# Mutating a nanobody against an Orientia tsutsugamushi protein

The target is a phage integrase central domain-containing protein from Orientia tsutsugamushi.

Target sequence: MRNRIKERERKANDITFKELCYKYIEEYAKIYTINWQKDAARIYNYGKLLFLKKIREIKRNDIEQIFNDISQDGKYATANQFLVTLSSIFNKAIKWELIDRNPTLRIDINTKCKQEKDV

Starting nanobody binder, numbered sequentially along the chain: QVQLQESGGGLVQAGGSLRLSCAASGNTSSIKIVGWYRQAPGKERELVASISSKGDTFYADSVKGRFTISRDNAKNTVYLQMNSLKPEDTAVYYCAASTERYPFFGRLDESDVDYWGQGTQVTVSS

Predicted complex (target, then binder):
């Protein structure tokens, strides 16, 4: 009974990553952050592959692949910022009860990403 | 169904100005973002500017500070004011519209375009 009720609520709230990002920018970042445009640009530039996926279907490997591709281009600071932005988005999705788990967890543990400053 | 009618193209000297208009007709309530693409001979079509139904705008780096996109909801018309025109702005300019429910940052992605205008030529002479 309780698991069926929780599953029904999740199905009713199952949204695409594009919709989640839109909600994040409009309902959180525009209101509470100074540089929401940088978050928006990162999402558009690197997150488009995920846009049509339902947020519950996004796995750590999907995100890790994008992170690795950015890193292989030598853009280590950008890769770190992308991961931070995604982690923030998925943490808001947890607070909004749209998902149970942040799929960005443990990416830093496995591949240790060095932060570089672009000069 | 939506039709897009462009106007305002033509020949202008470098440093001059033009204003393009894109009038939409038909089932226009479904349109969430309108923009302008351009294609010069031998080049890929590129997004110039776009504006969402919420008023968010996007500009290509090559036109920032020179071009301004705006919308008149009463006329279902989107305008592109093009100032300080350069020979490299010479292209066919296409109005494009999308019904994408989540128009991200006012940026019209080409894969989201549902309707295209016929194009209008802009020629900037030196």
């Amino acid at each position: 009974m309780r698991n069926r009720i929780k599953e029904r609520e999740r199905k009713a709230n199952d949204i695409t990553f594009k919709e989640l990002c839109y909600k994040y920018i409009e309902e959180y970042a525009k209101i509470y952050t100074i540089n929401w445009q940088k978050d928006a640009a990162r999402i558009y530039n690197y997150g488009k592959l995920l846009f049509l996926k339902k947020i519950r279907e996004i796995k750590r490997n999907d995100i890790e692949q994008i992170f690795n591709d950015i890193s292989q281009d030598g853009k280590y600071a950008t890769a770190n910022q992308f991961l931070v932005t995604l982690s923030s988005i998925f943490n808001k999705a947890i607070k909004w009860e749209l998902i149970d788990r942040n799929p960005t967890l443990r990416i830093d543990i496995n591949t240790k990403c060095k932060q570089e400053k672009d000069v | 169904q939506v039709q897009l009618q462009e106007s305002g193209g033509g020949l202008v000297q470098a440093g001059g100005s033009l204003r393009l208009s894109c009038a939409a007709s038909g089932n226009t309530s479904s349109i969430k973002i309108v923009g302008w693409y351009r294609q010069a001979p031998g080049k890929e079509r590129e997004l110039v500017a776009s504006i969402s139904s919420k008023g968010d705008t996007f500009y290509a780096d090559s036109v920032k500070g020179r071009f301004t996109i705006s919308r008149d909801n009463a006329k279902n018309t989107v305008y592109l004011q093009m100032n300080s025109l350069k020979p490299e702005d010479t292209a066919v300019y296409y109005c494009a519209a999308s019904t994408e429910r989540y128009p991200f940052f006012g940026r019209l992605d080409e894969s989201d375009v549902d309707y295209w205008g016929q194009g209008t030529q802009v020629t900037v002479s030196s």

All structures and effects described here come from computation, and none from experiment.

## Round 1: p.Phe104Tyr

Phe104, in the binder's CDR3 loop, nestles against target Cys21, Ile43, Tyr44 and Phe51. Carrying p.Phe104Tyr, the binder is predicted to attach less firmly than the starting design.

The variant has no reliably modelled position on the target. Tyrosine adds only a hydroxyl, but this patch is largely nonpolar, and the group may lack either room or a hydrogen-bond partner. The starting sequence remains the working design.

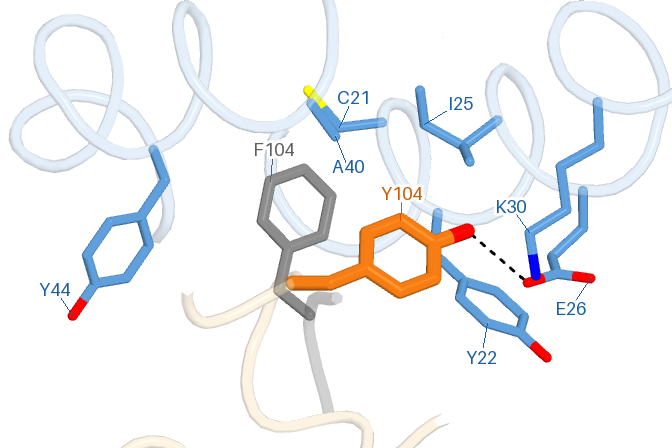
Close-up of p.Phe104Tyr near target Cys21, Tyr22, Ile25 and Tyr44, with the old side chain in gray, the new one in orange and target residues in blue. Dashes in these pictures mark polar contacts in a single prediction; the discussion ignores those that don't recur across predictions.

## Round 2: p.Asp109Thr

Binder Asp109, also in CDR3, hydrogen-bonds to target Tyr44 and forms a salt bridge with Lys48. The predicted binding outcome for p.Asp109Thr, compared with the working design, is a loss.

No dependable binding arrangement emerges. Threonine can hydrogen-bond, but it has no negative charge to offer Lys48, which probably explains the drop. Asp109 stays.

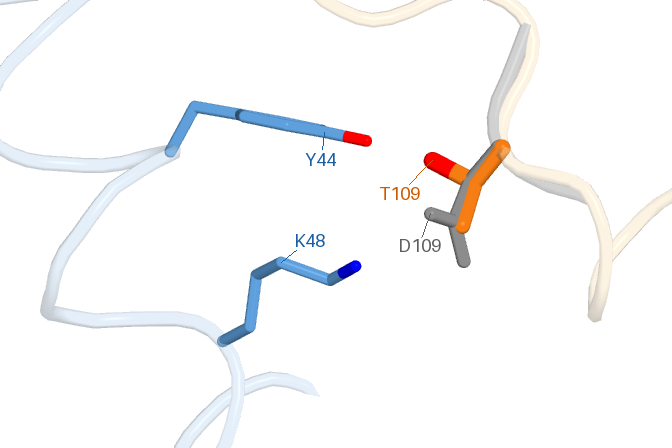
The p.Asp109Thr variant laid onto the earlier design's pose, beside target Tyr44 and Lys48.

## Round 3: p.Pro103Asn + p.Phe105Tyr

In the binder's CDR3, Pro103 only grazes target Tyr22, while Phe105 lies against Ile25, Trp36 and Ala40. With p.Pro103Asn + p.Phe105Tyr, predicted binding improves greatly over the working design.

Asn103 hydrogen-bonds to target Tyr44, and Tyr105 rests on Ala40, Ala41 and Tyr44. Elsewhere, binder Lys54 gains packing against target Tyr22 and Glu26, and binder Tyr102 against Lys18. Removing proline's backbone constraint may let the loop settle more closely, while the small alanines leave room for an aromatic ring. Neither mutation is tested alone, so the credit is shared. Both enter the working design.

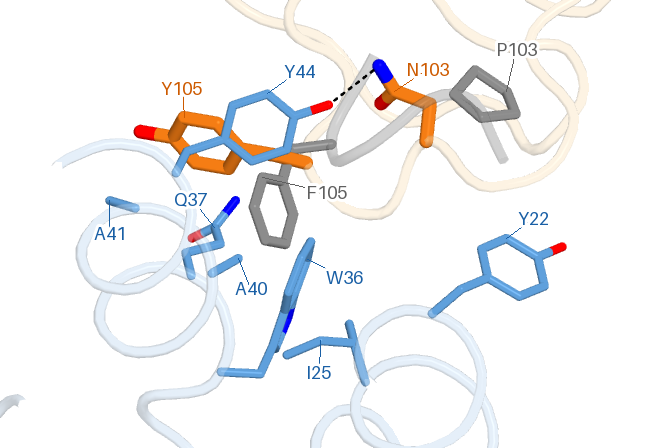
Close-up of p.Pro103Asn + p.Phe105Tyr among target Tyr22, Ile25, Trp36, Ala40, Ala41 and Tyr44.

## Round 4: p.Asn103Leu + p.Asp109Met

Binder Asn103 hydrogen-bonds to target Tyr44, and Asp109 now leans on that same tyrosine while pairing with Lys48. Introducing p.Asn103Leu + p.Asp109Met sharply decreases the binder's predicted affinity.

The model cannot place this variant with confidence. Two polar side chains become hydrophobic, giving up the chemistry for both the hydrogen bond and the salt bridge. Round 2 suggests that losing the aspartate accounts for some of the damage, but leucine's share is unknown. Neither mutation is kept.

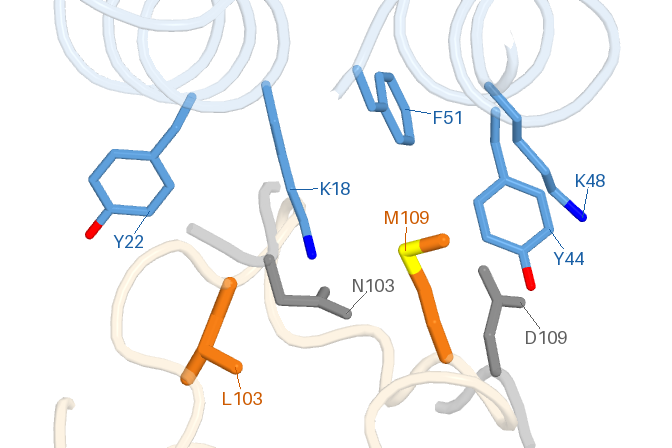
Close-up of p.Asn103Leu + p.Asp109Met with target Lys18, Tyr22, Tyr44, Lys48 and Phe51.

## Round 5: p.Phe104Met

In the working design, binder Phe104 sits among the helical target residues Cys21, Tyr22, Ile25, Ala40, Ile43, Tyr44 and Phe51. When it comes to p.Phe104Met, modelled binding gets much worse.

Met104 reaches the same residues except Ala40. Binder Lys54 gains a salt bridge with target Glu26 but loses its packing on Tyr22. Such modest changes do not fully explain so large a drop. A flexible chain may simply fill the site less well than a flat, rigid ring. Phe104 is retained.

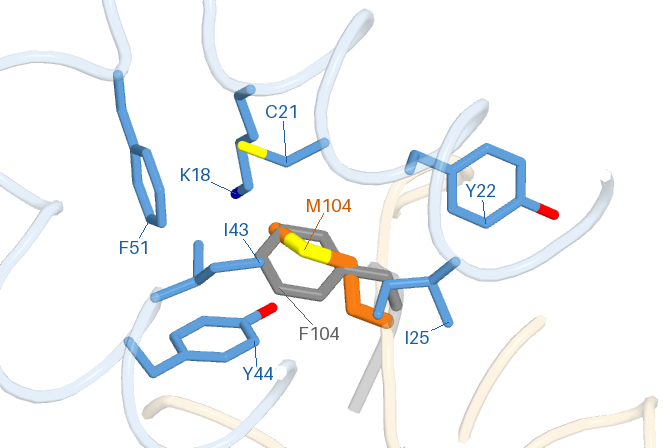
Close-up of p.Phe104Met surrounded by target Cys21, Tyr22, Ile25, Ile43, Tyr44 and Phe51.

## Round 6: p.Glu100Asn

Glu100, in the binder's CDR3, lies along target Lys18 and forms a salt bridge with it. Carrying p.Glu100Asn, the computed complex appears far less stable than that of the working design.

No trustworthy pose is found. Asparagine is polar but shorter and neutral, so the likely cause is the lost attraction to the lysine. The mutation is dropped.

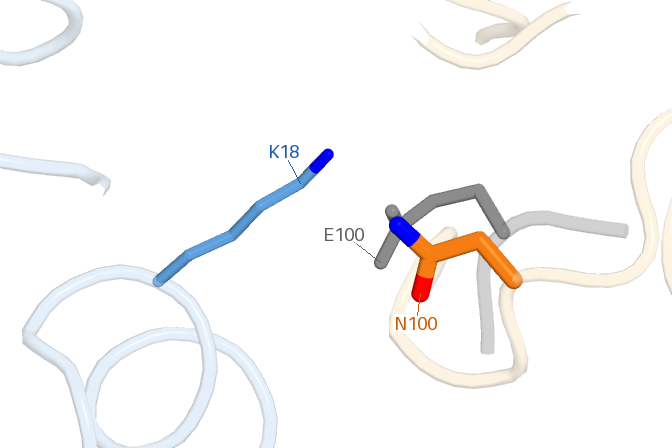
Close-up of p.Glu100Asn beside target Lys18.

## Round 7: p.Glu100Val + p.Asn103Gly

Binder Glu100 pairs with target Lys18, and Asn103 hydrogen-bonds to target Tyr44. Carrying p.Glu100Val + p.Asn103Gly, the binder is expected to attach much less firmly.

Its placement is again uncertain. Valine cannot form a salt bridge, and glycine removes the side chain while making the loop more flexible. Given round 6, the missing charge could be enough, so this says little about glycine itself. The working design is unchanged.

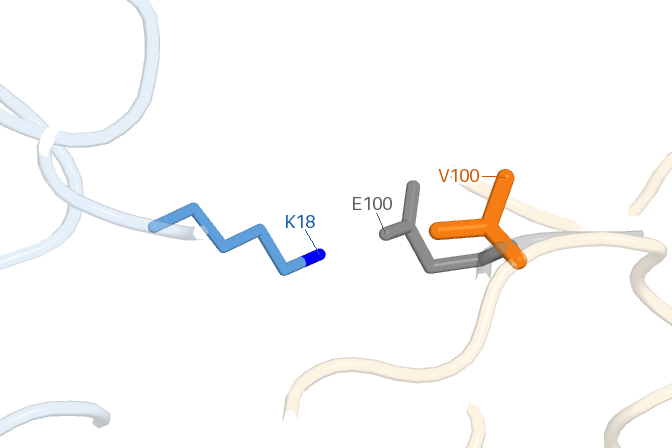
The p.Glu100Val substitution near target Lys18, with the variant laid onto the earlier design's pose.

## Round 8: p.Glu100Ser + p.Tyr102Ser

Next to Glu100 and its salt bridge with target Lys18, the binder's CDR3 residue Tyr102 covers Lys18, Glu19 and Tyr22. Against the working design, the predicted outcome for p.Glu100Ser + p.Tyr102Ser is a heavy loss.

The modelling yields no convincing complex. Small serines supply neither the charge nor the broad ring surface, probably leaving this part of the target helix poorly gripped. Their separate effects are unresolved, and both are discarded.

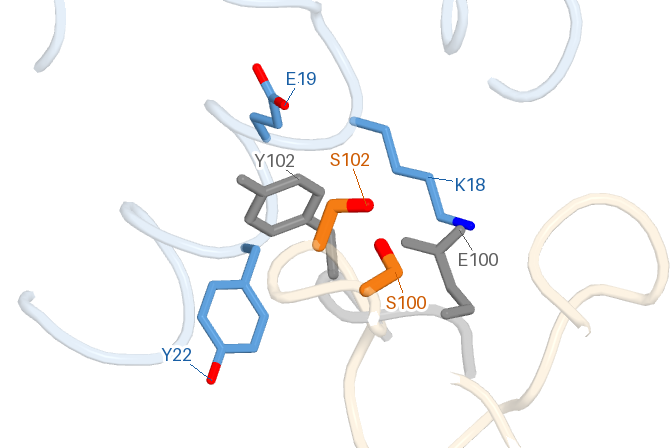
Close-up of p.Glu100Ser + p.Tyr102Ser facing target Lys18, Glu19 and Tyr22.

## Round 9: p.Asn103Ile + p.Phe104Trp

Binder Asn103 has its hydrogen bond to target Tyr44, and Phe104 fills the hydrophobic site that includes Tyr22, Ile25, Ile43 and Tyr44. With p.Asn103Ile + p.Phe104Trp, computed binding deteriorates relative to the working design.

Ile103 merely brushes target Tyr22 and Glu26. Trp104 keeps Cys21, Ile25, Ala40, Ile43 and Phe51 and reaches Lys18, but loses Tyr22 and Tyr44. The packing that binder Lys54 and Tyr102 gained in round 3 also disappears. The larger ring, the missing hydrogen bond or both may shift the loop out of its close fit. The pair is not carried forward.

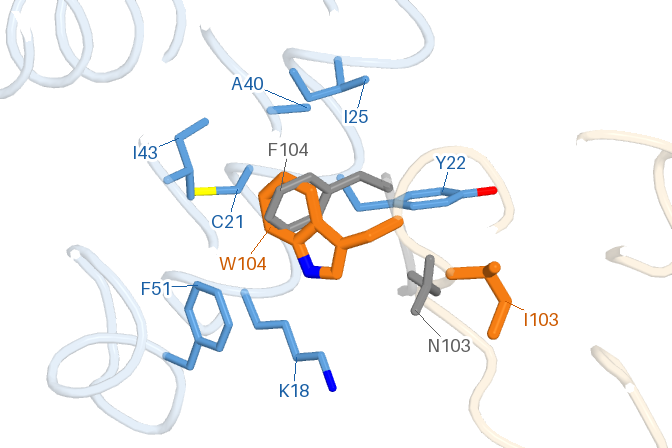
Close-up of p.Asn103Ile + p.Phe104Trp with target Lys18, Cys21, Tyr22, Ile25, Ile43 and Phe51.

## Round 10: p.Tyr102Arg + p.Asp112Asn

Binder Tyr102 rests on target Lys18, Glu19 and Tyr22, and Asp112, late in CDR3, forms its own salt bridge with Lys18. Introducing p.Tyr102Arg + p.Asp112Asn greatly lowers predicted affinity.

The variant finds no well-defined position. Arginine could in principle pair with Glu19, but it replaces a ring with a positive charge near Lys18 just as a negative partner is removed. Either change could be responsible, and neither is adopted.

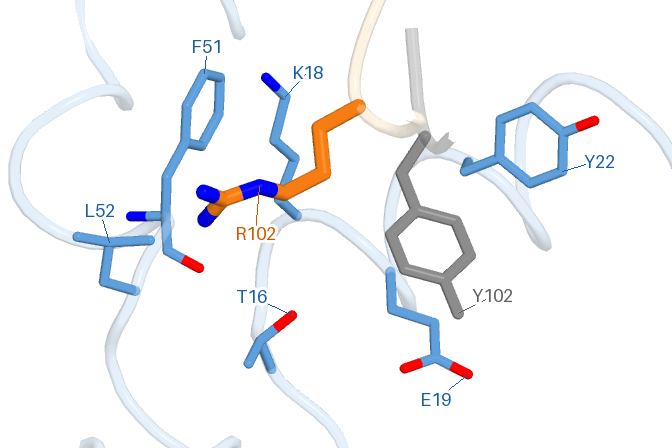
The p.Tyr102Arg substitution near target Lys18, Glu19 and Tyr22, with the variant laid onto the earlier design's pose.

## Round 11: p.Arg107Lys

Arg107, in the binder's CDR3, makes only glancing contact with target Tyr44 and Asn45 in the working design. As for p.Arg107Lys, binding is predicted to get better.

Lys107 packs against Tyr44 and forms a backbone hydrogen bond with it. The charge is unchanged, so the benefit probably comes from shape: without arginine's broad guanidinium group, the loop may approach the tyrosine more closely. Lys107 joins the working design.

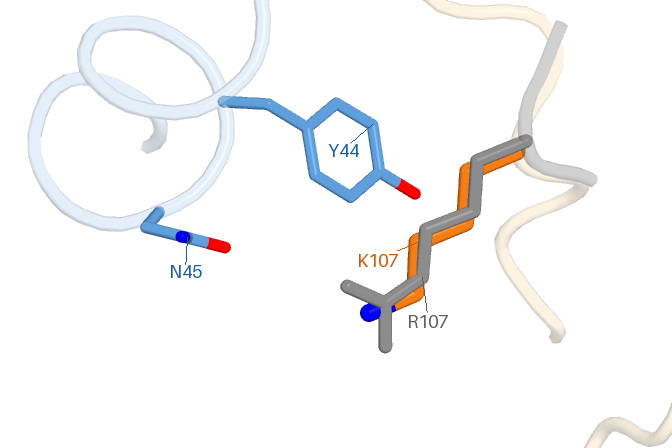
Close-up of p.Arg107Lys next to target Tyr44 and Asn45.

## Round 12: p.Tyr102Gln

The ring of binder Tyr102 still spans target Lys18, Glu19 and Tyr22. Carrying p.Tyr102Gln, the modelled complex appears much less stable than that of the working design.

No reliable pose results. Unlike rounds 8 and 10, this round isolates position 102. Glutamine can hydrogen-bond but has no broad, flat face, which suggests that the ring's packing is what matters here. Tyr102 stays.

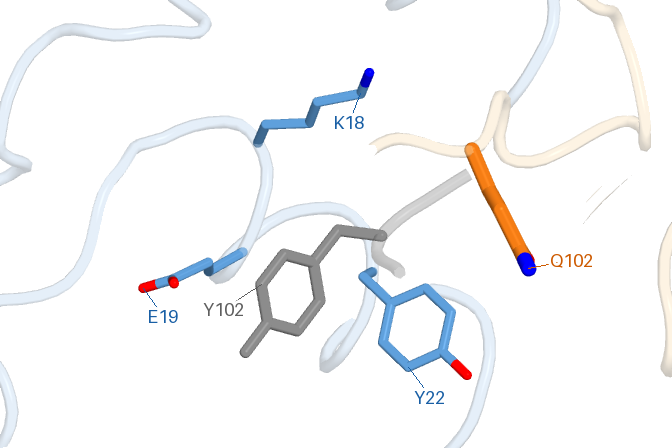
The p.Tyr102Gln variant laid onto the earlier design's pose, with target Lys18, Glu19 and Tyr22.

## Round 13: p.Asp56Trp

Asp56, in the binder's CDR2, forms a salt bridge with target Lys30 but also sits near the like-charged Glu26. Carrying p.Asp56Trp, the binder is predicted to hold the target far less firmly.

Trp56 lies against Lys30 and Trp36, but the salt bridge is gone, and binder Lys54 no longer packs on Tyr22 or Glu26. These losses seem to outweigh both the new hydrophobic contact and any relief from repulsion. Asp56 is kept.

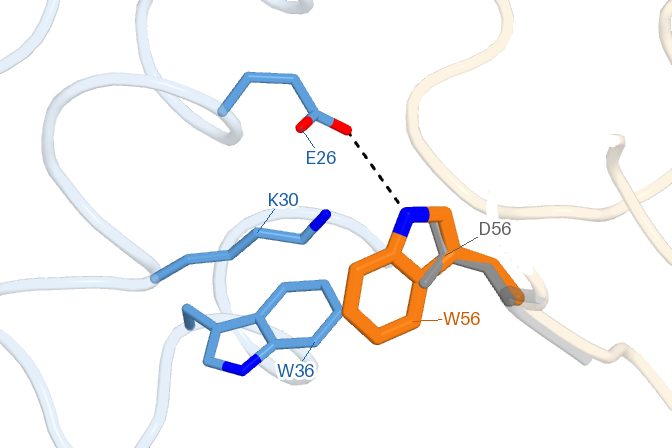
Close-up of p.Asp56Trp with target Glu26, Lys30 and Trp36.

## Round 14: p.Ser52Thr + p.Glu100Asp

Binder Ser52, in CDR2, has no consistent contact with the target, while Glu100 both packs and pairs with target Lys18. For p.Ser52Thr + p.Glu100Asp, the computed binding outcome is a gain over the working design.

Thr52 also makes no lasting contact. Asp100 keeps the salt bridge without the packing, and binder Phe104 now touches Lys18. Unlike asparagine, valine and serine, aspartate preserves the negative charge, and its shorter reach may draw the loop closer. An indirect contribution from Thr52 cannot be excluded. Both mutations pass into the working design.

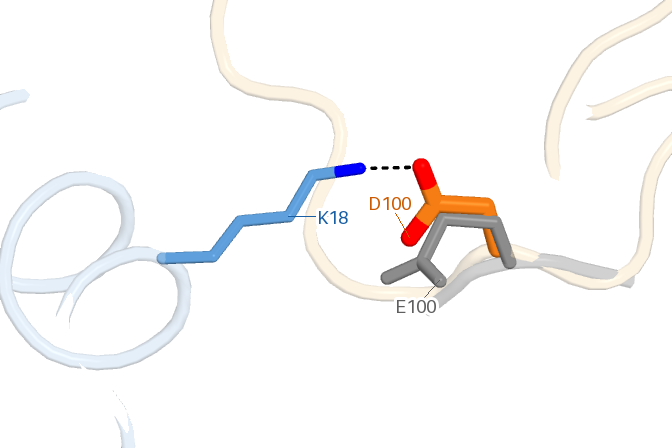
Close-up of p.Glu100Asp beside target Lys18.

## Round 15: p.Thr28Ile + p.Lys32Asn

Thr28 and Lys32 lie in the binder's CDR1, and neither touches the target consistently. With p.Thr28Ile + p.Lys32Asn, predicted binding holds roughly steady against the working design.

The new side chains make no regular contact either, which probably explains the small effect, although binder Lys54 loses its packing on target Tyr22. The mutations are not kept.

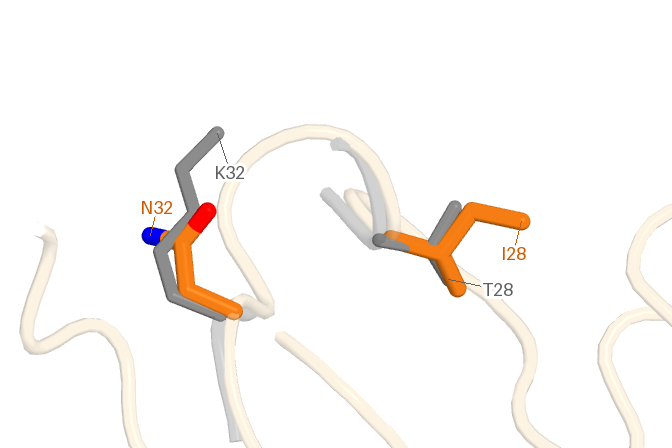
Close-up of p.Thr28Ile + p.Lys32Asn, with no target residue near enough to be drawn.

## The final design

The best design comes from round 14 and carries p.Ser52Thr + p.Glu100Asp + p.Pro103Asn + p.Phe105Tyr + p.Arg107Lys. It is predicted to bind far better than the starting nanobody, with a confidently modelled interface.

Final sequence: QVQLQESGGGLVQAGGSLRLSCAASGNTSSIKIVGWYRQAPGKERELVASITSKGDTFYADSVKGRFTISRDNAKNTVYLQMNSLKPEDTAVYYCAASTDRYNFYGKLDESDVDYWGQGTQVTVSS

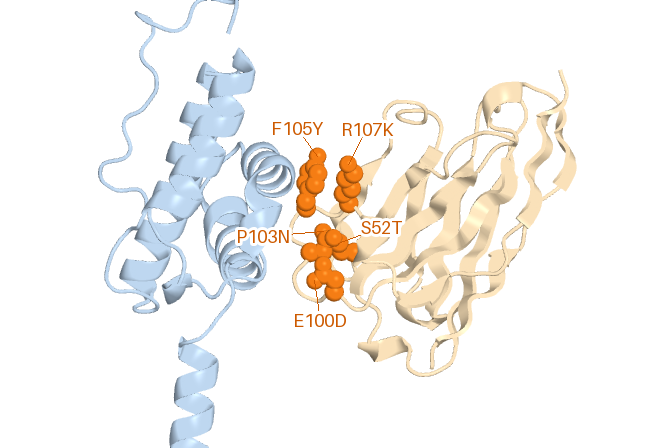
The whole final complex, with the target in pale blue, the binder in pale orange and the side chains that differ from the start as orange spheres.

## What this target wants from a binder

The predictions favor an aromatic CDR3 laid across the target's helices. Binder position 104 prefers phenylalanine for the hydrophobic site around target Cys21, Ile25, Ile43 and Phe51. Position 102 prefers tyrosine over Lys18, Glu19 and Tyr22. Tyr105 covers target Ala40, Ala41 and Tyr44, and binder Lys107 also engages Tyr44. Asn103 is favored in combination with Tyr105, although its hydrogen bond is not among the final contacts.

Around this core, the models favor acidic binder residues facing target lysines: Asp100 for Lys18, Asp109 for Lys48 and Asp56 for Lys30. Binder Lys54 adds packing on Tyr22 and Glu26, while the CDR1 positions tested appear to matter little.

The changes to avoid, on these predictions, are neutralizing those acids, removing the ring at 102, and replacing Phe104 with a more polar or flexible side chain. A larger ring at 104 also looks unpromising, though it is tested only alongside another mutation.